# Antibody Fv variants against an Immunity protein 63 domain-containing protein

The target was an Immunity protein 63 domain-containing protein from Enterobacterales.

Target sequence: MATPYLEIHGKEYHFIVNERGTEIARKVTLSDDEILYWFVECGVVGLATKYAAMNSSPEKEFRDVYFRKQYSLMLSIKPEWATRKHKEFTEILSA

Starting Fv, numbered sequentially along each chain: VH: QVQLVQSGAEVKKPGASVKVSCKASGYTFTKYGIHWVRQAPGQGLEWMGYIAPKNGETKYNEKFRGKATMTSDTSASTAYMELSSLRSDDTAVYYCARDAGFLYYFPYWGQGTTVTVSS VL: DIVMTQSPSTLSASVGDRVTITCKASQDIEIGLAWYQQKPGKAPKLLISDASVLQSGVPSRFSGSGSGTEFTLTISSLQPDDFATYFCQQYFYYPFTFGQGTKLEIK

Predicted structure:
């Protein structure tokens, strides 16, 4: 599983994902909040994926469990990030 | 400003059917689910099911499967619920409510539609 | 189906009182709980989502707490506008279910 890491180039935060020695993604920001969000999001996705795989049923479907767990984890960390995740998921589900 | 406006009160005889409408405005209709909740006289609230207007997908409380049919018309930003084979114990106020996307609490409600079933 | 049990069924209180309403779920619902206020002839009004998240426009005297199976709604200093019926709702398991309600009456 690809693990992101941070490089700092002057005032720029670079969020980098390598897979087997190959860079597959790079995102750049000047914002402390944005770089923290990206790293926390990766952990939240991992935890939510494991949780939904073990906790889905006809009464709570995998997709609902997956999105709701990400939201609730973000809420426990920073409410503003939960609000952001809510907007992002609303856009994804409406597409 | 999000608004859900429901059709007016209905008086029906046993065995009839009724179709309640819920017109949405103030938001993108396909982004959120529309849920139906009933409240019998002097009783609590009972979730009946939802429709996702994006693709017409429905989920019913099994208690109301076969009784209620939920549909939507995206071009009119309107959701519908039809109740069939009405009985006196179907007398209630029926609300439409908009969810919060993948979170199924209801920040917005219609004003309610009273359906009275009497012989 | 998840049974949501509210207590008390009726609560008599005076303006200025601190009141607490309890909601118990028959199974662990994590934080998938909302609180609503309903006045006669009106639709329910959402107060709190996710057990503790106060909704926009709701006075700060309202608060929610709890997780798992036991949840509380607290009004820190009761105002005349707060006399109503209160419902909890779980949205963790299908079908979604409501508590039976707590009627808050003026003493």
């Amino acid at each position: 599983m690809a693990t992101p890491y941070l490089e700092i180039h002057g005032k720029e935060y670079h969020f980098i994902v390598n897979e087997r020695g190959t860079e597959i993604a790079r995102k750049v920001t000047l914002s402390d909040d944005e770089i923290l969000y990206w790293f926390v999001e990766c952990g939240v996705v991992g935890l939510a994926t494991k949780y939904a795989a073990m906790n889905s049923s006809p009464e709570k479907e995998f997709r609902d469990v997956y999105f709701r767990k990400q939201y609730s984890l973000m809420l426990s960390i920073k409410p503003e990030w939960a609000t952001r995740k809510h907007k992002e998921f609303t856009e994804i589900l409406s597409a | 400003q999000v608004q859900l406006v429901q059709s007016g009160a209905e008086v029906k005889k046993p065995g009839a059917s009724v179709k309640v409408s819920c017109k949405a405005s103030g938001y993108t209709f396909t982004k959120y689910g529309i849920h139906w909740v009933r409240q019998a006289p002097g009783q609590g609230l009972e979730w009946m099911g939802y429709i996702a207007p994006k693709n017409g997908e429905t989920k019913y409380n099994e208690k109301f499967r076969g009784k209620a049919t939920m549909t939507s018309d995206t071009s009119a930003s309107t959701a519908y619920m039809e109740l069939s084979s009405l009985r006196s114990d179907d007398t209630a106020v029926y609300y439409c409510a908009r969810d919060a996307g993948f979170l199924y609490y209801f920040p917005y409600w219609g004003q309610g539609t009273t359906v009275t079933v009497s012989s | 189906d998840i049974v949501m049990t509210q207590s008390p069924s009726t609560l008599s209180a005076s303006v200025g009182d601190r009141v607490t309403i309890t909601c118990k779920a028959s199974q662990d619902i994590e934080i998938g709980l909302a609180w609503y206020q309903q006045k006669p002839g009106k639709a329910p009004k959402l107060l709190i989502s996710d057990a503790s998240v106060l909704q926009s426009g709701v006075p700060s005297r309202f608060s929610g707490s709890g997780s798992g199976t036991e949840f509380t709604l607290t009004i820190s200093s009761l105002q005349p506008d707060d006399f109503a019926t209160y419902f909890c709702q779980q949205y963790f398991y299908y079908p979604f279910t409501f508590g039976q309600g707590t009627k808050l009456e003026i003493k």

Every structure and effect reported here came from computational prediction, not from measurement.

## Heavy K59R and L103F

With heavy K59R and L103F, predicted binding deteriorated versus the starting design, which remained the baseline. In CDR-H2, arginine lost the lysine's salt bridge to target E61. In CDR-H3, phenylalanine kept the leucine's packing against target R68, Y71 and H86, but neighbouring heavy F102 lost the latter two contacts. Either lost charge pairing or crowding may have been responsible.

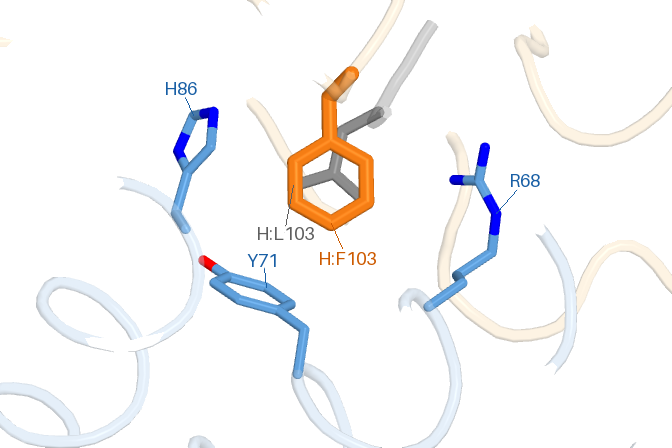
Heavy L103F beside target R68, Y71 and H86, with the old side chain gray, the new one orange and target residues blue. Here and below, any dashes link polar atoms that lie close in one sampled model; the description keeps to bonds found in a majority of the models.

## Heavy F102M and Y104F

Heavy F102M and Y104F were modelled as a probable impairment and were dropped. Heavy F102 had lain against target F67, R68, Y71, H86, F89 and L93, whereas methionine met R63, D64, F67 and L93. Removing the heavy Y104 hydroxyl also removed its hydrogen bond to target D64. Either CDR-H3 change could explain the decline.

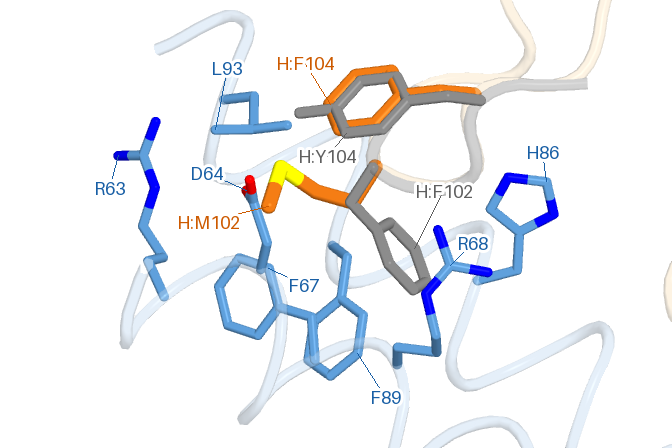
Heavy F102M and Y104F with target R63, D64, F67, R68, H86, F89 and L93.

## Heavy K31Q and A100T

For predicted binding, heavy K31Q with A100T was inconsequential, and the baseline stood. Glutamine in CDR-H1 gave up a salt bridge to target E91, while threonine in CDR-H3 added hydrogen bonds to target H86 and T90. These changes may have cancelled, or each may have mattered little.

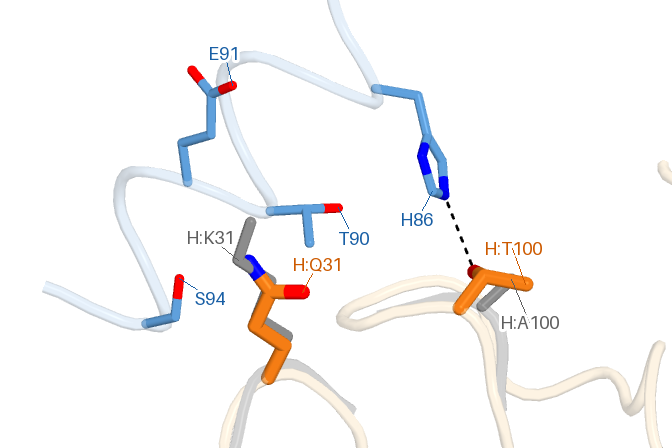
Heavy K31Q and A100T with target H86, T90, E91 and S94.

## Light Y94S

The computed effect of light Y94S was favorable for binding, and this variant became the baseline. The CDR-L3 tyrosine had contacted target E59 and hydrogen-bonded to target D64, whereas serine made no persistent contact. Elsewhere, heavy F102 gained packing and a backbone hydrogen bond with target T90, heavy Y104 left target D64, and the light F92 backbone switched from target R68 to K60. The smaller residue may have let the loops settle differently.

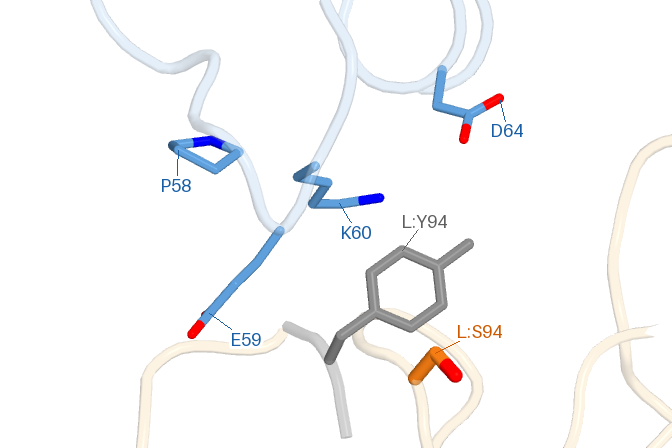
Light Y94S with target P58, E59, K60 and D64.

## Heavy A100V

With heavy A100V, predicted binding fell below the baseline, so alanine stayed. Alanine had only grazed target H86 and T90. Valine formed a backbone hydrogen bond to target H86, but heavy F102 lost its hold on target T90. A branched, nonpolar side chain may have suited this part of CDR-H3 poorly.

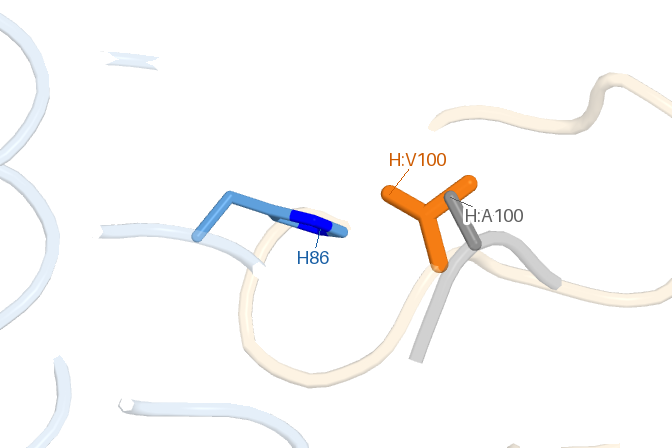
Heavy A100V beside target H86.

## Light Y91G

Light Y91G was modelled as probably making no difference and was not retained. The backbone hydrogen bond from this CDR-L3 position to target R68 faded to a marginal contact, suggesting that neither the bond nor the ring was essential.

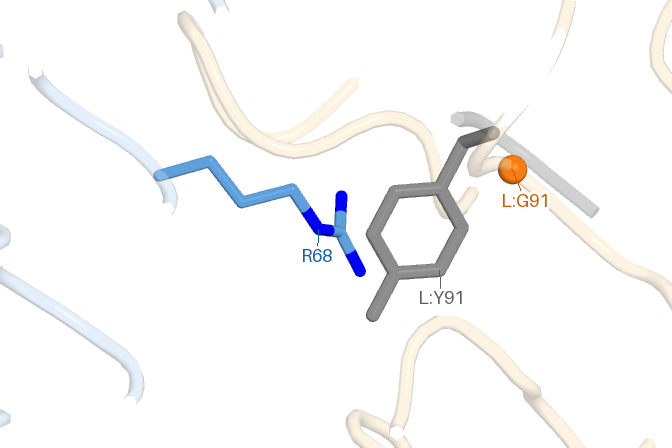
Light Y91G beside target R68.

## Heavy K54R and light Y91H

For expected binding, heavy K54R with light Y91H was of little consequence, leaving the baseline unchanged. In CDR-H2, arginine hydrogen-bonded to the backbone of target L93 instead of S94 and A95. Histidine added a hydrogen bond to target R68, while heavy F102 lost contact with target T90.

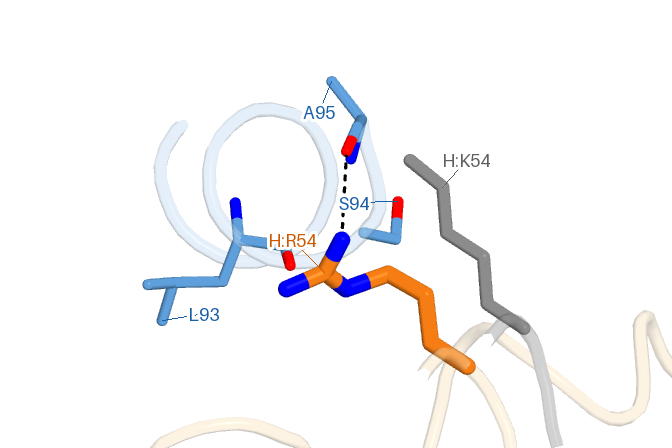
Heavy K54R with target L93, S94 and A95.

## Heavy A100R and light G32E

The predicted effect of heavy A100R with light G32E was neutral, and neither was kept. Arginine packed against and hydrogen-bonded to target H86. In CDR-L1, where glycine had made no stable contact, glutamate formed a salt bridge with target R68. Losses elsewhere, including heavy F102 against target T90, may have offset these additions.

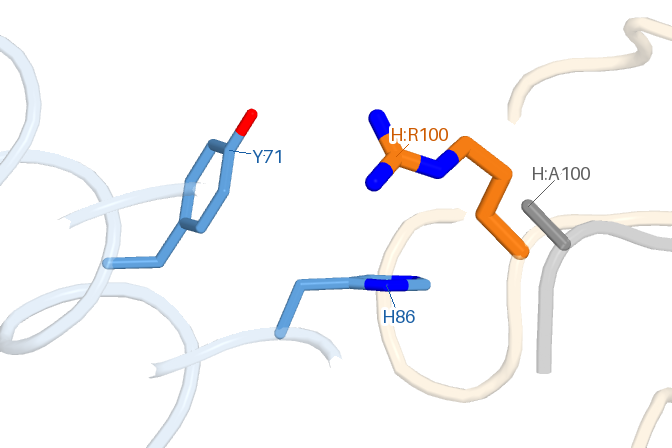
Heavy A100R with target Y71 and H86.

## Light E30V

With light E30V, predicted binding deteriorated sharply versus the baseline, and the edit was discarded. This CDR-L1 glutamate had hydrogen-bonded to target Y51 and, in the starting design, paired with target K69. A valine side chain can do neither. The variant could not be placed reliably on the target, however, so this explanation remained tentative.

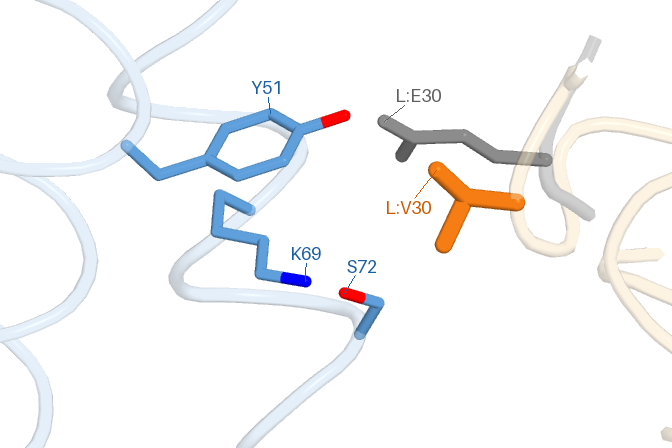
Light E30V with target Y51, K69 and S72.

## Light E30D and I31T

Light E30D and I31T were a probable impairment in the prediction and were not adopted. Aspartate formed a salt bridge with target K69 and a hydrogen bond to target S72, but lost the bond to target Y51. Threonine only brushed target S72, where isoleucine had packed. Keeping the charge was thus insufficient, perhaps because reach or adjacent packing also mattered.

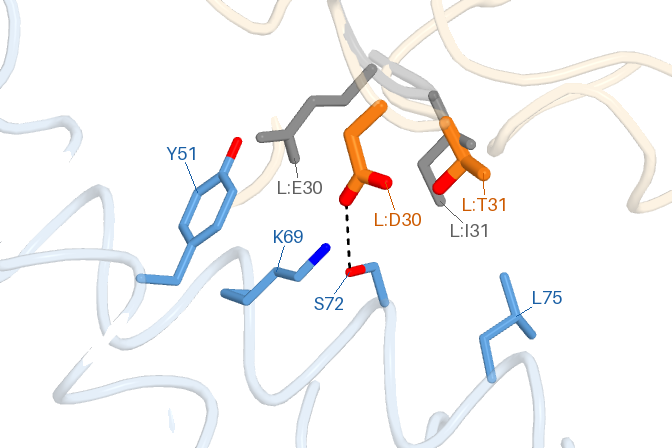
Light E30D and I31T with target Y51, K69, S72 and L75.

## Heavy A52K and light F92D

For predicted binding, heavy A52K with light F92D was beneficial, and both entered the baseline. In CDR-L3, phenylalanine had rested against target K60 and R68, and aspartate formed salt bridges with both basic residues. Heavy position 52, in CDR-H2, made no lasting contact before or after. Charge complementarity was a plausible explanation, but the trial did not separate the edits.

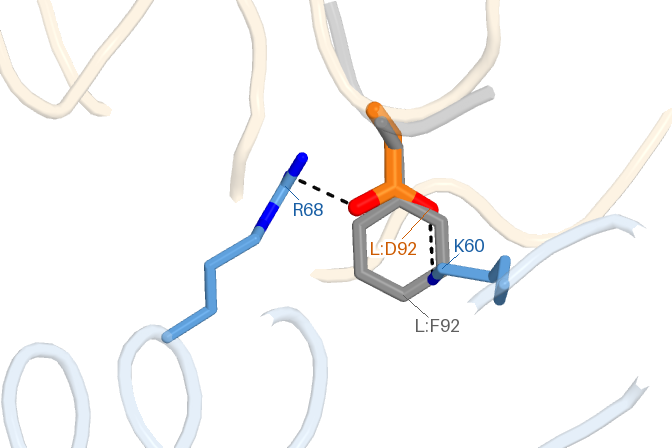
Light F92D with target K60 and R68.

## Light Y91W and Y93E

The computed effect of light Y91W with Y93E was unfavorable, so both tyrosines stayed. Tryptophan lost the backbone hydrogen bond to target R68, and light D92 lost its salt bridge to that residue. Glutamate kept the packing against target K60 but also lay against target E59, possibly an unwelcome acidic neighbour.

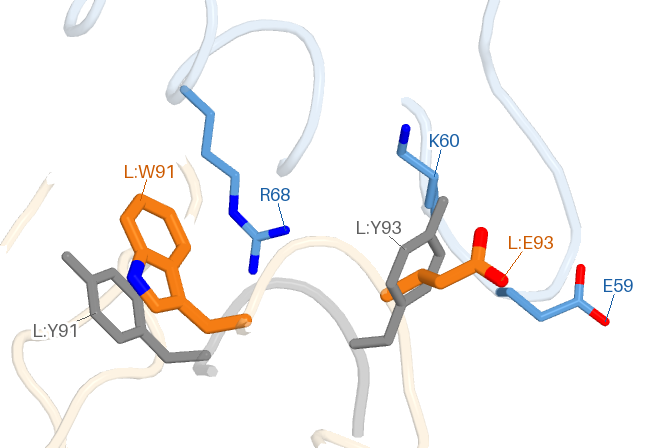
Light Y93E and Y91W with target E59, K60 and R68.

## Heavy A100Q

With heavy A100Q, predicted binding held steady versus the baseline, which was retained. Glutamine preserved the backbone hydrogen bond to target H86 and added packing against it. The position evidently had room for a longer, flexible polar residue.

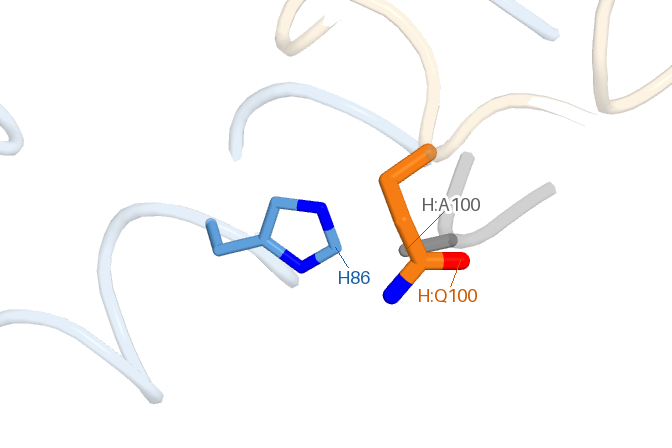
Heavy A100Q beside target H86.

## Heavy A100I

Heavy A100I was modelled as a probable large impairment and was rejected. Isoleucine contacted target H86 much as glutamine had, but heavy L103 lost its packing there, and light Y91 lost its bond to target R68. Together with valine, this suggested that nonpolar side chains branching near the backbone disturbed the loop. Threonine, similarly branched but able to hydrogen-bond, had been tolerated in a paired trial.

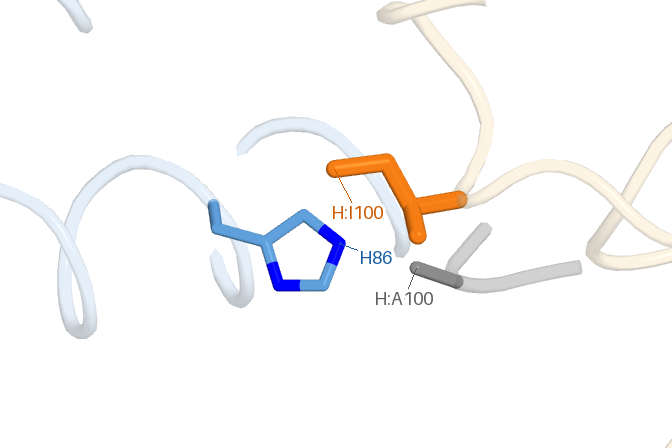
Heavy A100I beside target H86.

## Light D92S

For predicted binding, light D92S was inconsequential, and aspartate stayed. Serine gave up the salt bridges to target K60 and R68, making only a backbone hydrogen bond to the former. The earlier gain may therefore have owed less to these bridges than to removing phenylalanine or to heavy A52K.

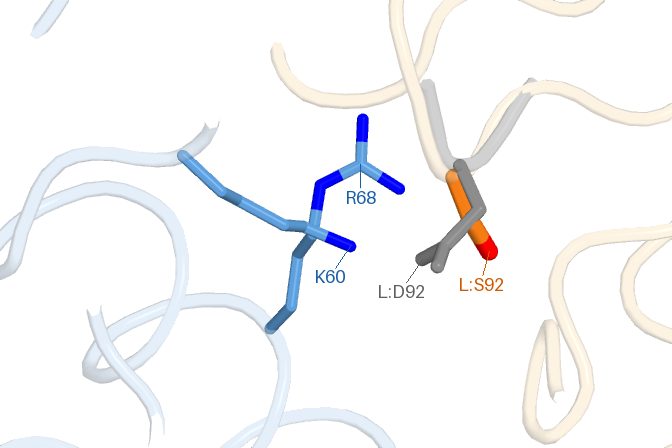
Light D92S with target K60 and R68.

## Heavy G101S and light Y93T

The predicted effect of heavy G101S with light Y93T was favorable, and both were carried forward. Serine in CDR-H3 packed against target T90, which glycine had scarcely reached, and threonine in CDR-L3 met target E59 as well as K60. Heavy K59 engaged target P58 and E61, although heavy E57 came near the like-charged target E61 and light D92 lost its bridge to target R68. Neither edit could be credited alone.

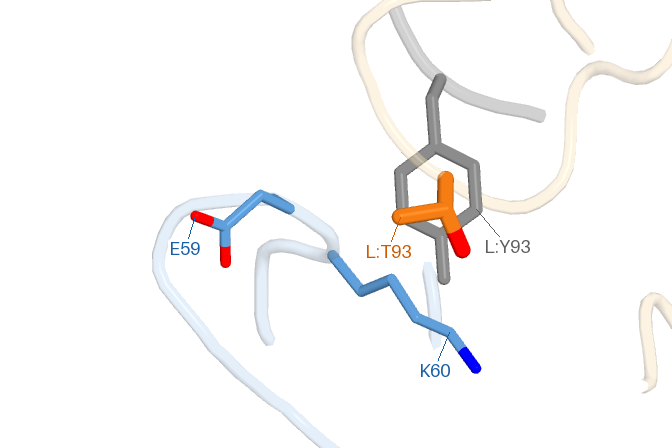
Light Y93T with target E59 and K60.

## Heavy A52K and G101S with light F92D, Y93T and Y94S

The best design combined these five edits. It had a confidently modelled interface and was predicted to bind far better than the starting design.

Final sequence: VH: QVQLVQSGAEVKKPGASVKVSCKASGYTFTKYGIHWVRQAPGQGLEWMGYIKPKNGETKYNEKFRGKATMTSDTSASTAYMELSSLRSDDTAVYYCARDASFLYYFPYWGQGTTVTVSS VL: DIVMTQSPSTLSASVGDRVTITCKASQDIEIGLAWYQQKPGKAPKLLISDASVLQSGVPSRFSGSGSGTEFTLTISSLQPDDFATYFCQQYDTSPFTFGQGTKLEIK

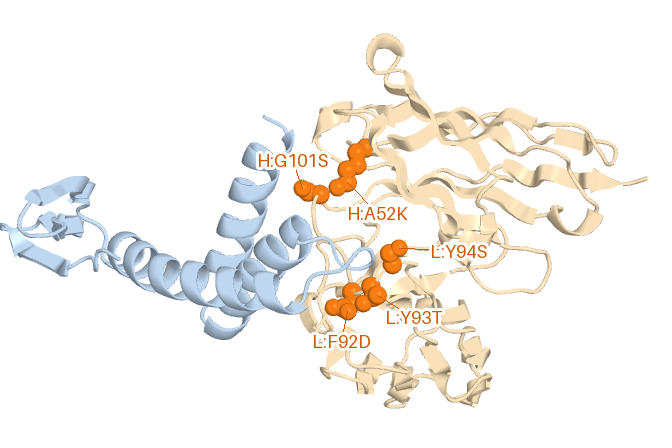
The final complex, with the target pale blue, the binder pale orange and side chains that differ from the start as orange spheres.

The predictions favored an aromatic and aliphatic centre in CDR-H3, with heavy F102 and L103 against the target helices around R68, Y71 and H86, and heavy Y104 hydrogen-bonding to target D64. They also favored glutamate at light 30, reaching target Y51 and K69, with isoleucine beside it, and lysine at heavy 59, facing target E61. Except for light E30, these preferences rested on paired edits.

Small polar residues were favored over the original aromatics at light 92 to 94, beside the target loop bearing E59 and K60, and a charge at light 92 was optional. Serine at heavy 101 accompanied a gain, while heavy 31, heavy 54 and light 91 tolerated some substitution. The clearest choices to avoid were valine at light 30 and valine or isoleucine at heavy 100, where alanine sufficed and added contacts brought no predicted gain in binding.